# Replacing side chains on a nanobody against a CYTH domain protein

The target is a CYTH domain-containing protein from Myxococcia: MGTEIERKFLVDVARLPREALREGSRFVQGYLSLSPTVRVRVSERPGLPTEAWITVKGPGGLMRAEYEYAIPVEDARAMVLLCVASLRKTRFRVLVGDHVWDLDQYHDRYEGLWIAEIELDEPDEDFTRPPWITDEVTDDPAYTNAAIALGSLPTPTR

The starting binder is a 122-residue nanobody: QVQLQESGGGLVQPGGSLRLSCSASGSISIFNVMGWYRQALGKQRELVANIAAAGIEEYIDSVKGRFTISRDNAKNMVYLQMNSLKPEDTAVYFCNAMQLNRTNVFDFDEYWGQGTQVTVSS

Computed backbone of the complex, before any changes:
């Protein structure tokens, strides 16, 4: 893998198109380490085989080193039980203009939180802004998945 | 149906120490993660510290070096030792426990205590 270039936005759920919310993938993500990030993910989607990955991420917001490897699903399930923090989310993929967005719905204590992510080829790449994104949180450490998993983001109001 | 109950809160001067205790009505060995959260007046509840069954500990930055979480499975207790207390630490402190489903990691049970007040007078 190497370097990930990614921007993150909060979401106005009332503006989401209904068709965007079809057949999401369910993730559980466990963290063995938060700094550096060492994360195990189990991914389920109806009609497809379960997948699992281990990811090591470097520091940063927009651009981060990322090393990601497929691992056996049963090992990943066991590794999740060892983690100090975990989160559960459903990911939808939404095409807007020429880009596919990852639209994440968080569960559990963060029910009601949605984050949209777009991966870019270049840091300054232009993209079509969907009407359902709001504030950019790319560089806000409180909105990293690691922080959400640890529960350090204050719970959303309402 | 495990119940968690906190104790050890109180009024303390800045720079002082308190030890919070969380007692469980059943075995805590079933919990993958236990932790302490706090909620100051008018603020949202925030993490203070987590401890995994395997012993991994994580703390928010503002308490690192001052607070220590520990668990005693034999006594079904989790503790938070709070040293060098500051007025900013004033809050209700809650014990939390999470039990992951061994056969379905997407399911879990979460348990909360009722809270104990910590007040650090300025």
């Amino acid at each position: 893998m190497g370097t990930e270039i990614e921007r993150k936005f909060l979401v106005d759920v009332a503006r989401l198109p209904r068709e965007a919310l079809r057949e999401g993938s369910r993730f559980v993500q466990g963290y063995l380490s938060l700094s550096p990030t060492v994360r195990v993910r189990v991914s389920e989607r109806p009609g497809l085989p379960t997948e699992a990955w281990i990811t090591v991420k470097g520091p940063g917001g927009l651009m981060r080193a990322e090393y990601e490897y497929a691992i056996p699903v049963e090992d990943a399930r066991a590794m999740v039980l060892l983690c100090v923090a975990s989160l559960r989310k459903t990911r939808f993929r939404v095409l807007v203009g020429d880009h596919v967005w990852d639209l994440d719905q968080y569960h559990d204590r963060y029910e009601g939180l949605w984050i949209a992510e777009i991966e870019l080829d270049e840091p300054d790449e232009d993209f079509t802004r969907p009407p359902w994104i709001t504030d950019e949180v790319t560089d806000d450490p409180a909105y990293t998945n690691a922080a959400i998993a640890l529960g350090s983001l204050p719970t959303p109001t309402r | 149906q495990v119940q968690l109950q906190e104790s050890g809160g109180g009024l303390v001067q800045p720079g002082g120490s308190l030890r919070l205790s969380c007692s469980a009505s059943g075995s805590i060995s079933i919990f993958n993660v236990m932790g302490w959260y706090r909620q100051a007046l008018g603020k949202q509840r925030e993490l203070v510290a987590n401890i995994a069954a395997a012993g991994i500990e994580e703390y928010i930055d503002s308490v690192k070096g001052r607070f220590t979480i520990s668990r005693d499975n034999a006594k079904n207790m989790v503790y938070l030792q709070m040293n060098s207390l500051k007025p900013e630490d004033t809050a209700v402190y809650f014990c939390n426990a999470m039990q992951l489903n061994r056969t379905n990691v997407f399911d879990f049970d979460e348990y909360w205590g009722q809270g104990t007040q910590v007040t650090v007078s300025s």

Numbering is sequential along each chain and follows no antibody scheme. All structures and binding effects here are predictions; none has been measured.

On the target, the site spans strand residues Arg26 to Val28, Val42 and Val84, helix residues Arg77, Val80, Leu81 and Leu150, and loop residues Asp108 and Arg109. The nanobody meets it with its framework and its binding loops, CDR1, CDR2 and CDR3. Each variant is built on and compared with the working design, the best one so far.

## p.Asn50Val, p.Leu100Phe, p.Arg102Glu and p.Val105Ile

This variant ranks higher and becomes the working design. In CDR3, Ile105 keeps valine's contacts with target Val28, Arg77 and Val80 and also reaches Val42, so its extra carbon may fill a hydrophobic space. Phe100 rests on target Leu81, as does the newly engaged Glu102. In CDR2, Val50 trades a hydrogen bond to the target's Val84 backbone for light nonpolar contact. No single replacement can take the credit.

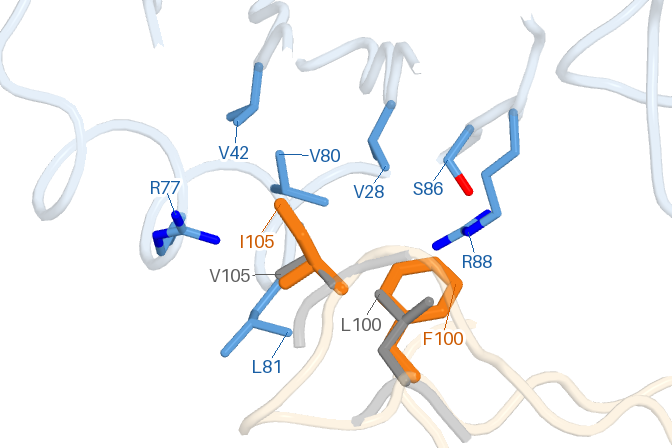
Binder p.Val105Ile and p.Leu100Phe near target Val28, Val42, Val80 and Leu81, with old side chains gray, new ones orange and target residues blue. Each close-up shows one of several predicted models, with close polar atoms joined by dashes; the discussion ignores those that don't recur across predictions.

## p.Ala53Ile and p.Phe108Lys

The calculation favors this pair, and both are carried forward. In CDR3, Phe108 lies against target Arg88 and Asp108. Lysine instead forms a salt bridge with that aspartate and a hydrogen bond to target Ser86, plausibly a better match for a polar patch. Ile53 in CDR2 brushes target Leu81. The gain comes despite Ile105 losing its backbone hydrogen bond to target Arg88.

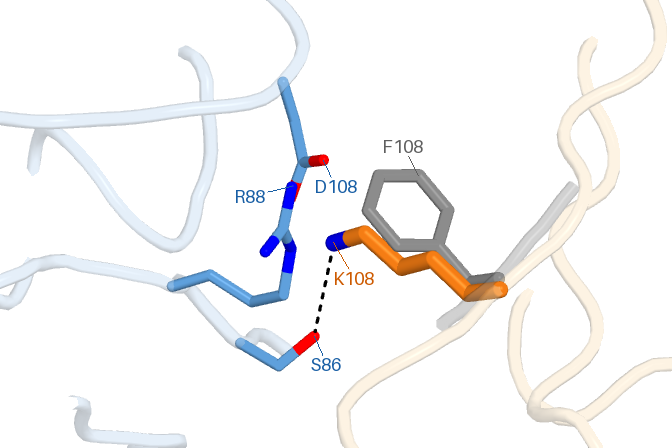
Binder p.Phe108Lys beside target Ser86, Arg88 and Asp108.

## p.Val50Asn, p.Phe100Tyr, p.Ile105Val and p.Glu110Asp

This set is predicted to be deleterious and is dropped. Asn50 regains its hydrogen bond, Tyr100 adds one to target Ser86, and Val105 touches the same residues as isoleucine. However, the shorter Asp110 in CDR3 loses glutamate's salt bridge to target Arg109, which may contribute. Added hydrogen bonds do not guarantee a better design.

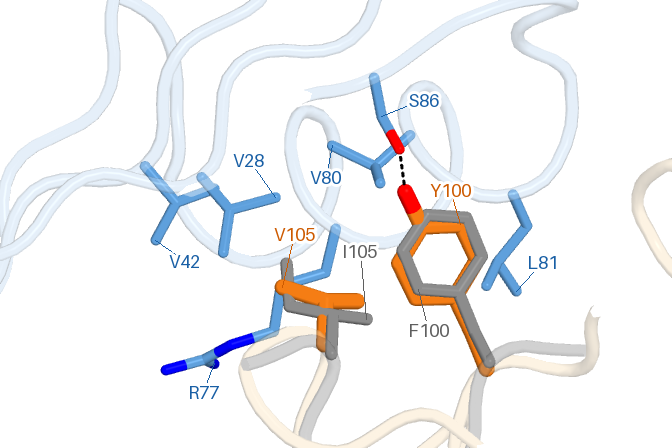
Binder p.Ile105Val and p.Phe100Tyr with target Val28, Val42, Leu81 and Ser86.

## p.Asn96Ser and p.Glu110Asp

These CDR3 replacements rank lower. This time Asp110 keeps the salt bridge, but Ser96 loses asparagine's light touch on target Arg109, and framework Tyr37 stops packing against it. Shortening both side chains may leave that arginine less well supported.

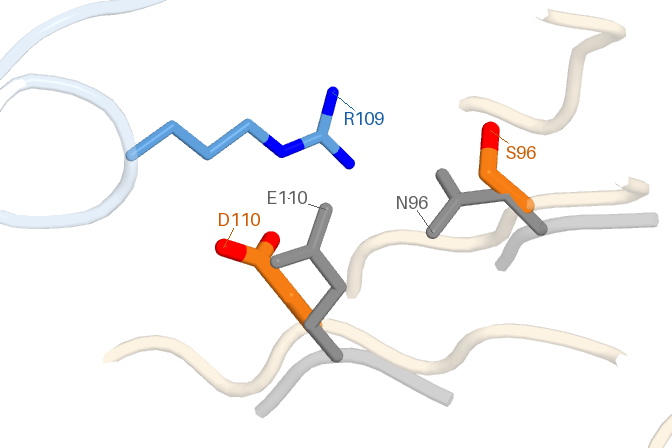
Binder p.Glu110Asp and p.Asn96Ser around target Arg109.

## p.Ile30Ser, p.Glu57Thr and p.Asp107Glu

Superior by the score, this variant takes over as the working design. Thr57 in CDR2 gains a glancing contact with target Val84. Positions 30 in CDR1 and 107 in CDR3 have no lasting target contact before or after, so the contacts explain little of the gain.

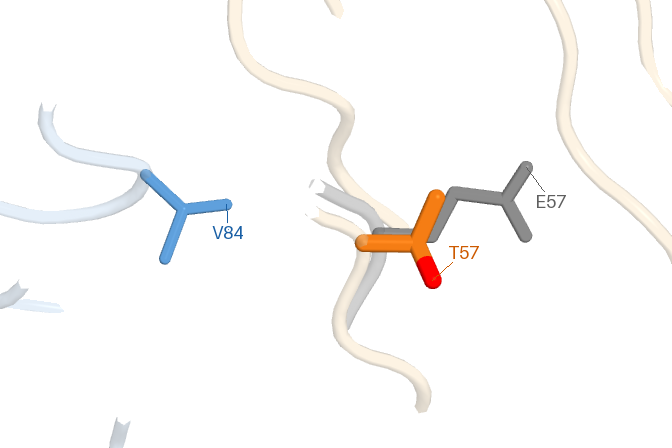
Binder p.Glu57Thr next to target Val84.

## p.Ile53Arg, p.Glu102Tyr and p.Ile105Tyr

The variant ranks far lower. Tyr105 leaves isoleucine's largely hydrophobic niche and hydrogen-bonds to the backbone of target Arg26 and Phe27. Its neighbor Phe106 loses target Arg26, Phe27 and Val42, suggesting that the bulky ring displaces it. Arg53 also gives up light contact with the target helix, while Tyr102 picks up Leu81 there.

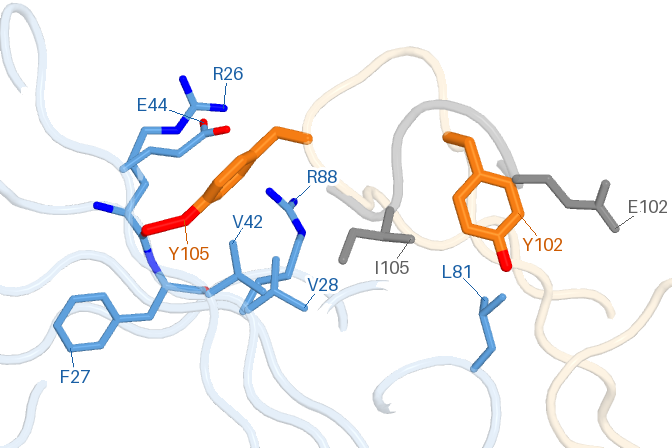
Binder p.Ile105Tyr and p.Glu102Tyr near target Arg26, Phe27 and Leu81, with the old binder laid onto the new pose.

## p.Glu58Ala and p.Gln99Leu

The pair is predicted to be neutral, so the working design stays. In CDR2, Glu58 packs against target Leu34, Val84 and Leu150, which alanine only grazes. Position 99 in CDR3 stays off the target. Either glutamate's packing matters little, or something offsets its loss, such as Ile53 settling onto target Leu82.

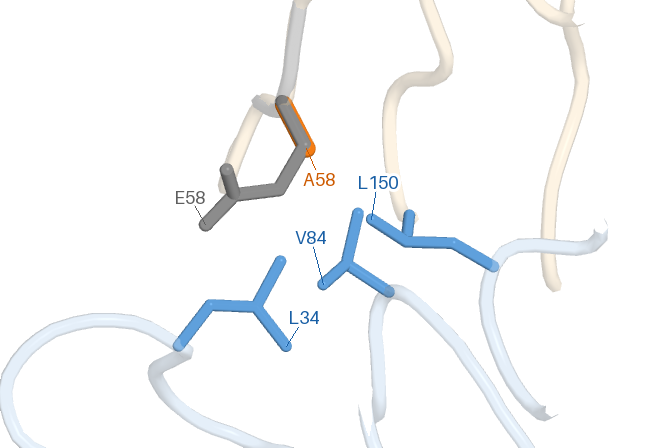
Binder p.Glu58Ala facing target Leu34, Val84 and Leu150.

## p.Val33Phe and p.Asn96His

This combination is strongly disfavored, and no reliable binding arrangement is predicted. In the working design, Val33 in CDR1 sits against target Val84, and Asn96 lies just within reach of target Arg109. The larger rings may crowd these spots, but there are no dependable contacts to check.

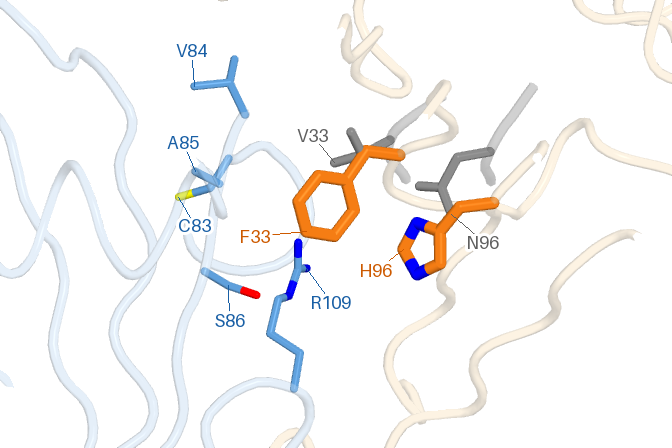
Binder p.Val33Phe and p.Asn96His with target Val84, Ser86 and Arg109.

## p.Ile56Leu and p.Ile105Asn

The result is inferior by the score. Leu56 in CDR2 keeps target Val84 and adds target Leu32. Polar Asn105, however, loses target Val42, Arg77 and Val80 and only skims the nearby strands. Phe106 sheds the same contacts as it does beside Tyr105, hinting that Ile105 helps hold it in place.

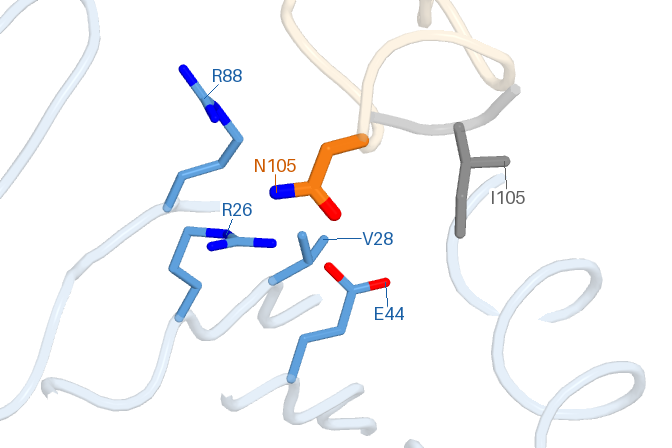
Binder p.Ile105Asn near target Arg26, Val28, Glu44 and Arg88, with the old binder laid onto the new pose.

## p.Val33Leu, p.Ile51Val and p.Phe106Tyr

The calculation disfavors this variant. Tyr106 hydrogen-bonds to the backbone of target Arg26 and Val42 but no longer packs on Val42, and the bonds may not repay the cost of taking a hydroxyl out of water. Leu33 still meets target Val84, while Val50 and the shortened Val51 in CDR2 lose it.

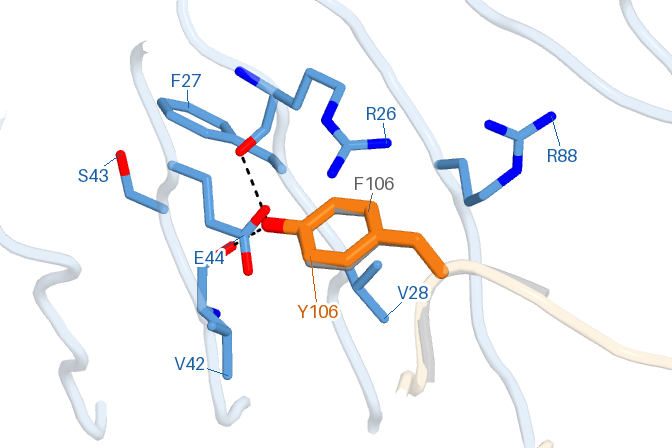
Binder p.Phe106Tyr among target Arg26, Phe27, Val28, Val42 and Glu44.

## p.Ile51Phe, p.Ile105Leu and p.Phe106Gln

A large drop in rank follows, and the complex cannot be modelled with confidence. Glutamine removes the ring that covers target Arg26 to Val28, and leucine changes the branching next door. Disturbed CDR3 packing is a likely cause, though the larger residue at 51 may contribute.

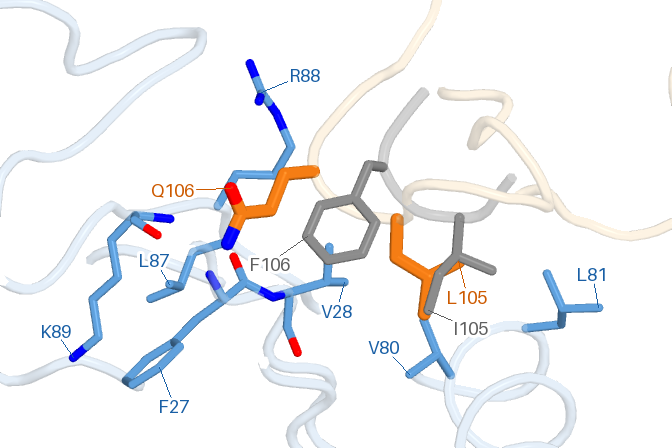
Binder p.Ile105Leu and p.Phe106Gln near target Phe27, Val28, Val80 and Arg88, with the variant laid onto the earlier design's pose.

## p.Ile51Phe, p.Ile53Val and p.Thr57Tyr

These CDR2 replacements rank lower. Phe51 touches target Val84 as lightly as isoleucine does, so it need not prevent a modelled complex. Val53 loses faint contacts with target Leu81 and Leu82, and Tyr57 loses one with Val84. Binder Ala54 picks up target Leu82, and these small shifts leave the cause unclear.

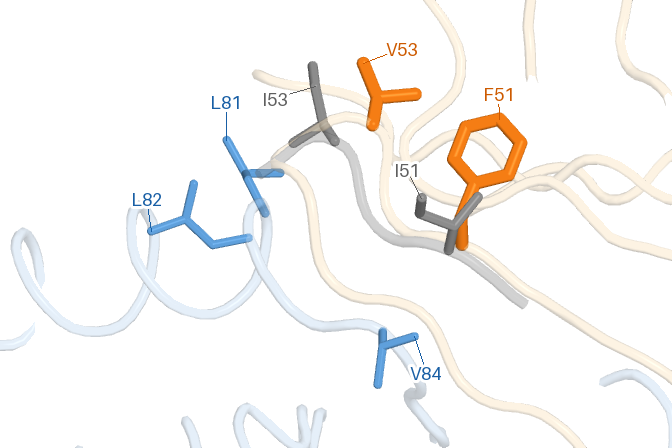
Binder p.Ile53Val and p.Ile51Phe beside target Leu81, Leu82 and Val84.

## p.Val50Asn, p.Met98Arg, p.Thr103Glu and p.Ile105Val

This set is predicted to be highly deleterious, with no trustworthy placement on the target. Nonpolar bulk shrinks at 50 and 105, while CDR3 gains charges at 98, formerly grazing target Ser86, and at 103, formerly free of steady contact. Asn50 and Val105 appear together in earlier modelled complexes, so the new charges may play a part.

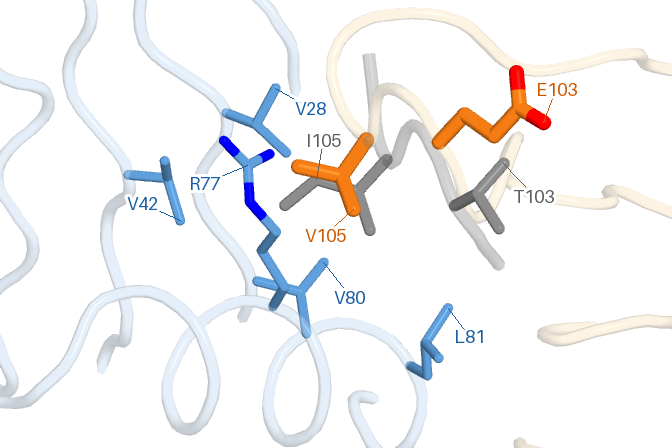
Binder p.Ile105Val and p.Thr103Glu with target Val28, Val42, Arg77 and Val80.

## p.Asn32Asp, p.Val50Asn, p.Glu58Ala and p.Ile105Val

The variant is far inferior by the score, and its position on the target is uncertain. Asn32 in CDR1 hydrogen-bonds to the backbone of target Leu81. If it donates that bond, aspartate could not stand in. The other replacements plausibly thin the packing around target Val84 and Val42.

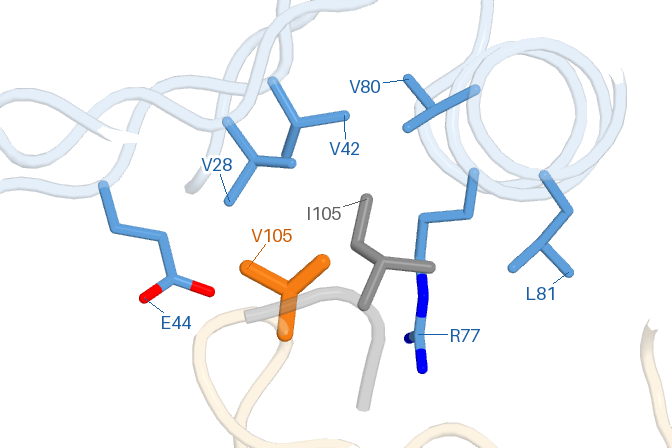
Binder p.Ile105Val near target Val28, Val42, Val80 and Leu81.

## p.Phe100Met, p.Ile105Thr, p.Phe106Tyr and p.Lys108Arg

This CDR3 variant ranks lower. Met100 preserves packing on target Val80 and Leu81, but Thr105 loses target Val28 and Val42, and Tyr106 loses target Phe27, Val42 and Glu44. Arg108 retains the salt bridge yet approaches the target's positive Arg88. Both poorer packing and charge repulsion could be involved.

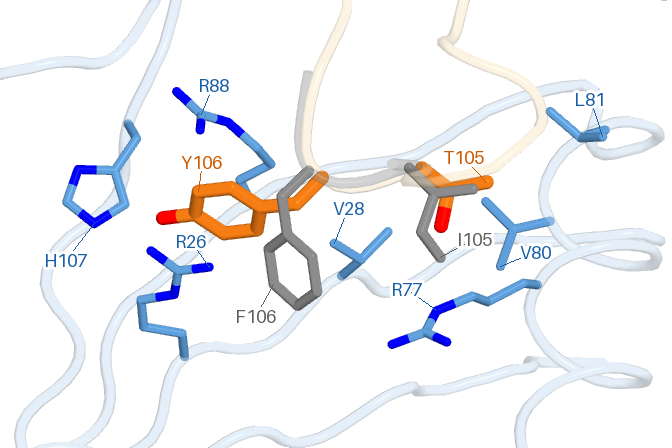
Binder p.Phe106Tyr and p.Ile105Thr with target Arg26, Val28, Val80 and Arg88.

## The resulting design and what the target wants

The best design is the working design reached with p.Ile30Ser, p.Glu57Thr and p.Asp107Glu: QVQLQESGGGLVQPGGSLRLSCSASGSISSFNVMGWYRQALGKQRELVAVIAIAGITEYIDSVKGRFTISRDNAKNMVYLQMNSLKPEDTAVYFCNAMQFNETNIFEKDEYWGQGTQVTVSS

It also carries Val50, Ile53, Phe100, Glu102, Ile105 and Lys108. It ranks far above the start, and its interface is predicted with confidence.

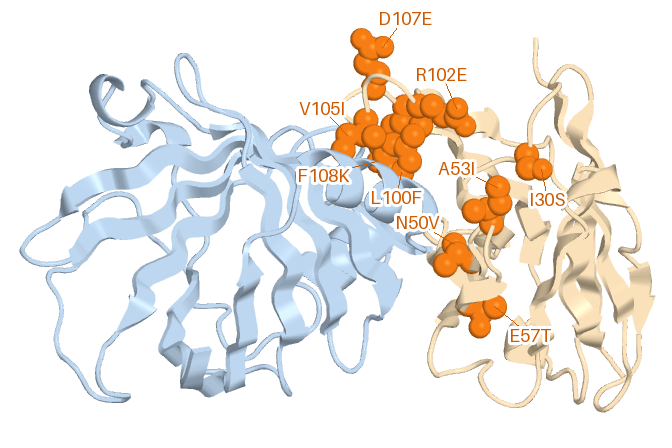
The final complex, with the target pale blue, the binder pale orange and side chains that differ from the start as orange spheres.

The predictions favor a hydrophobic CDR3: Ile105 against target Val28, Val42 and Val80, Phe106 across the adjoining strands, and Phe100 on the helix. Around target Val84 they favor compact nonpolar residues at binder positions 33, 50, 52 and 56, while position 58 appears more forgiving.

At the polar contacts, they favor binder Lys108 opposite target Asp108, Glu110 and Tyr37 at target Arg109, and Asn32 at the target's Leu81 backbone. The framework also keeps Leu47 on target Leu150 and Gln44 bonded to the target's Thr155 backbone.

The calculation disfavors variants with polar or bulky residues at 105, polar ones at 106, larger ones at 33, or aspartate at 110. Because every replacement comes with others, these preferences remain inferences from combinations.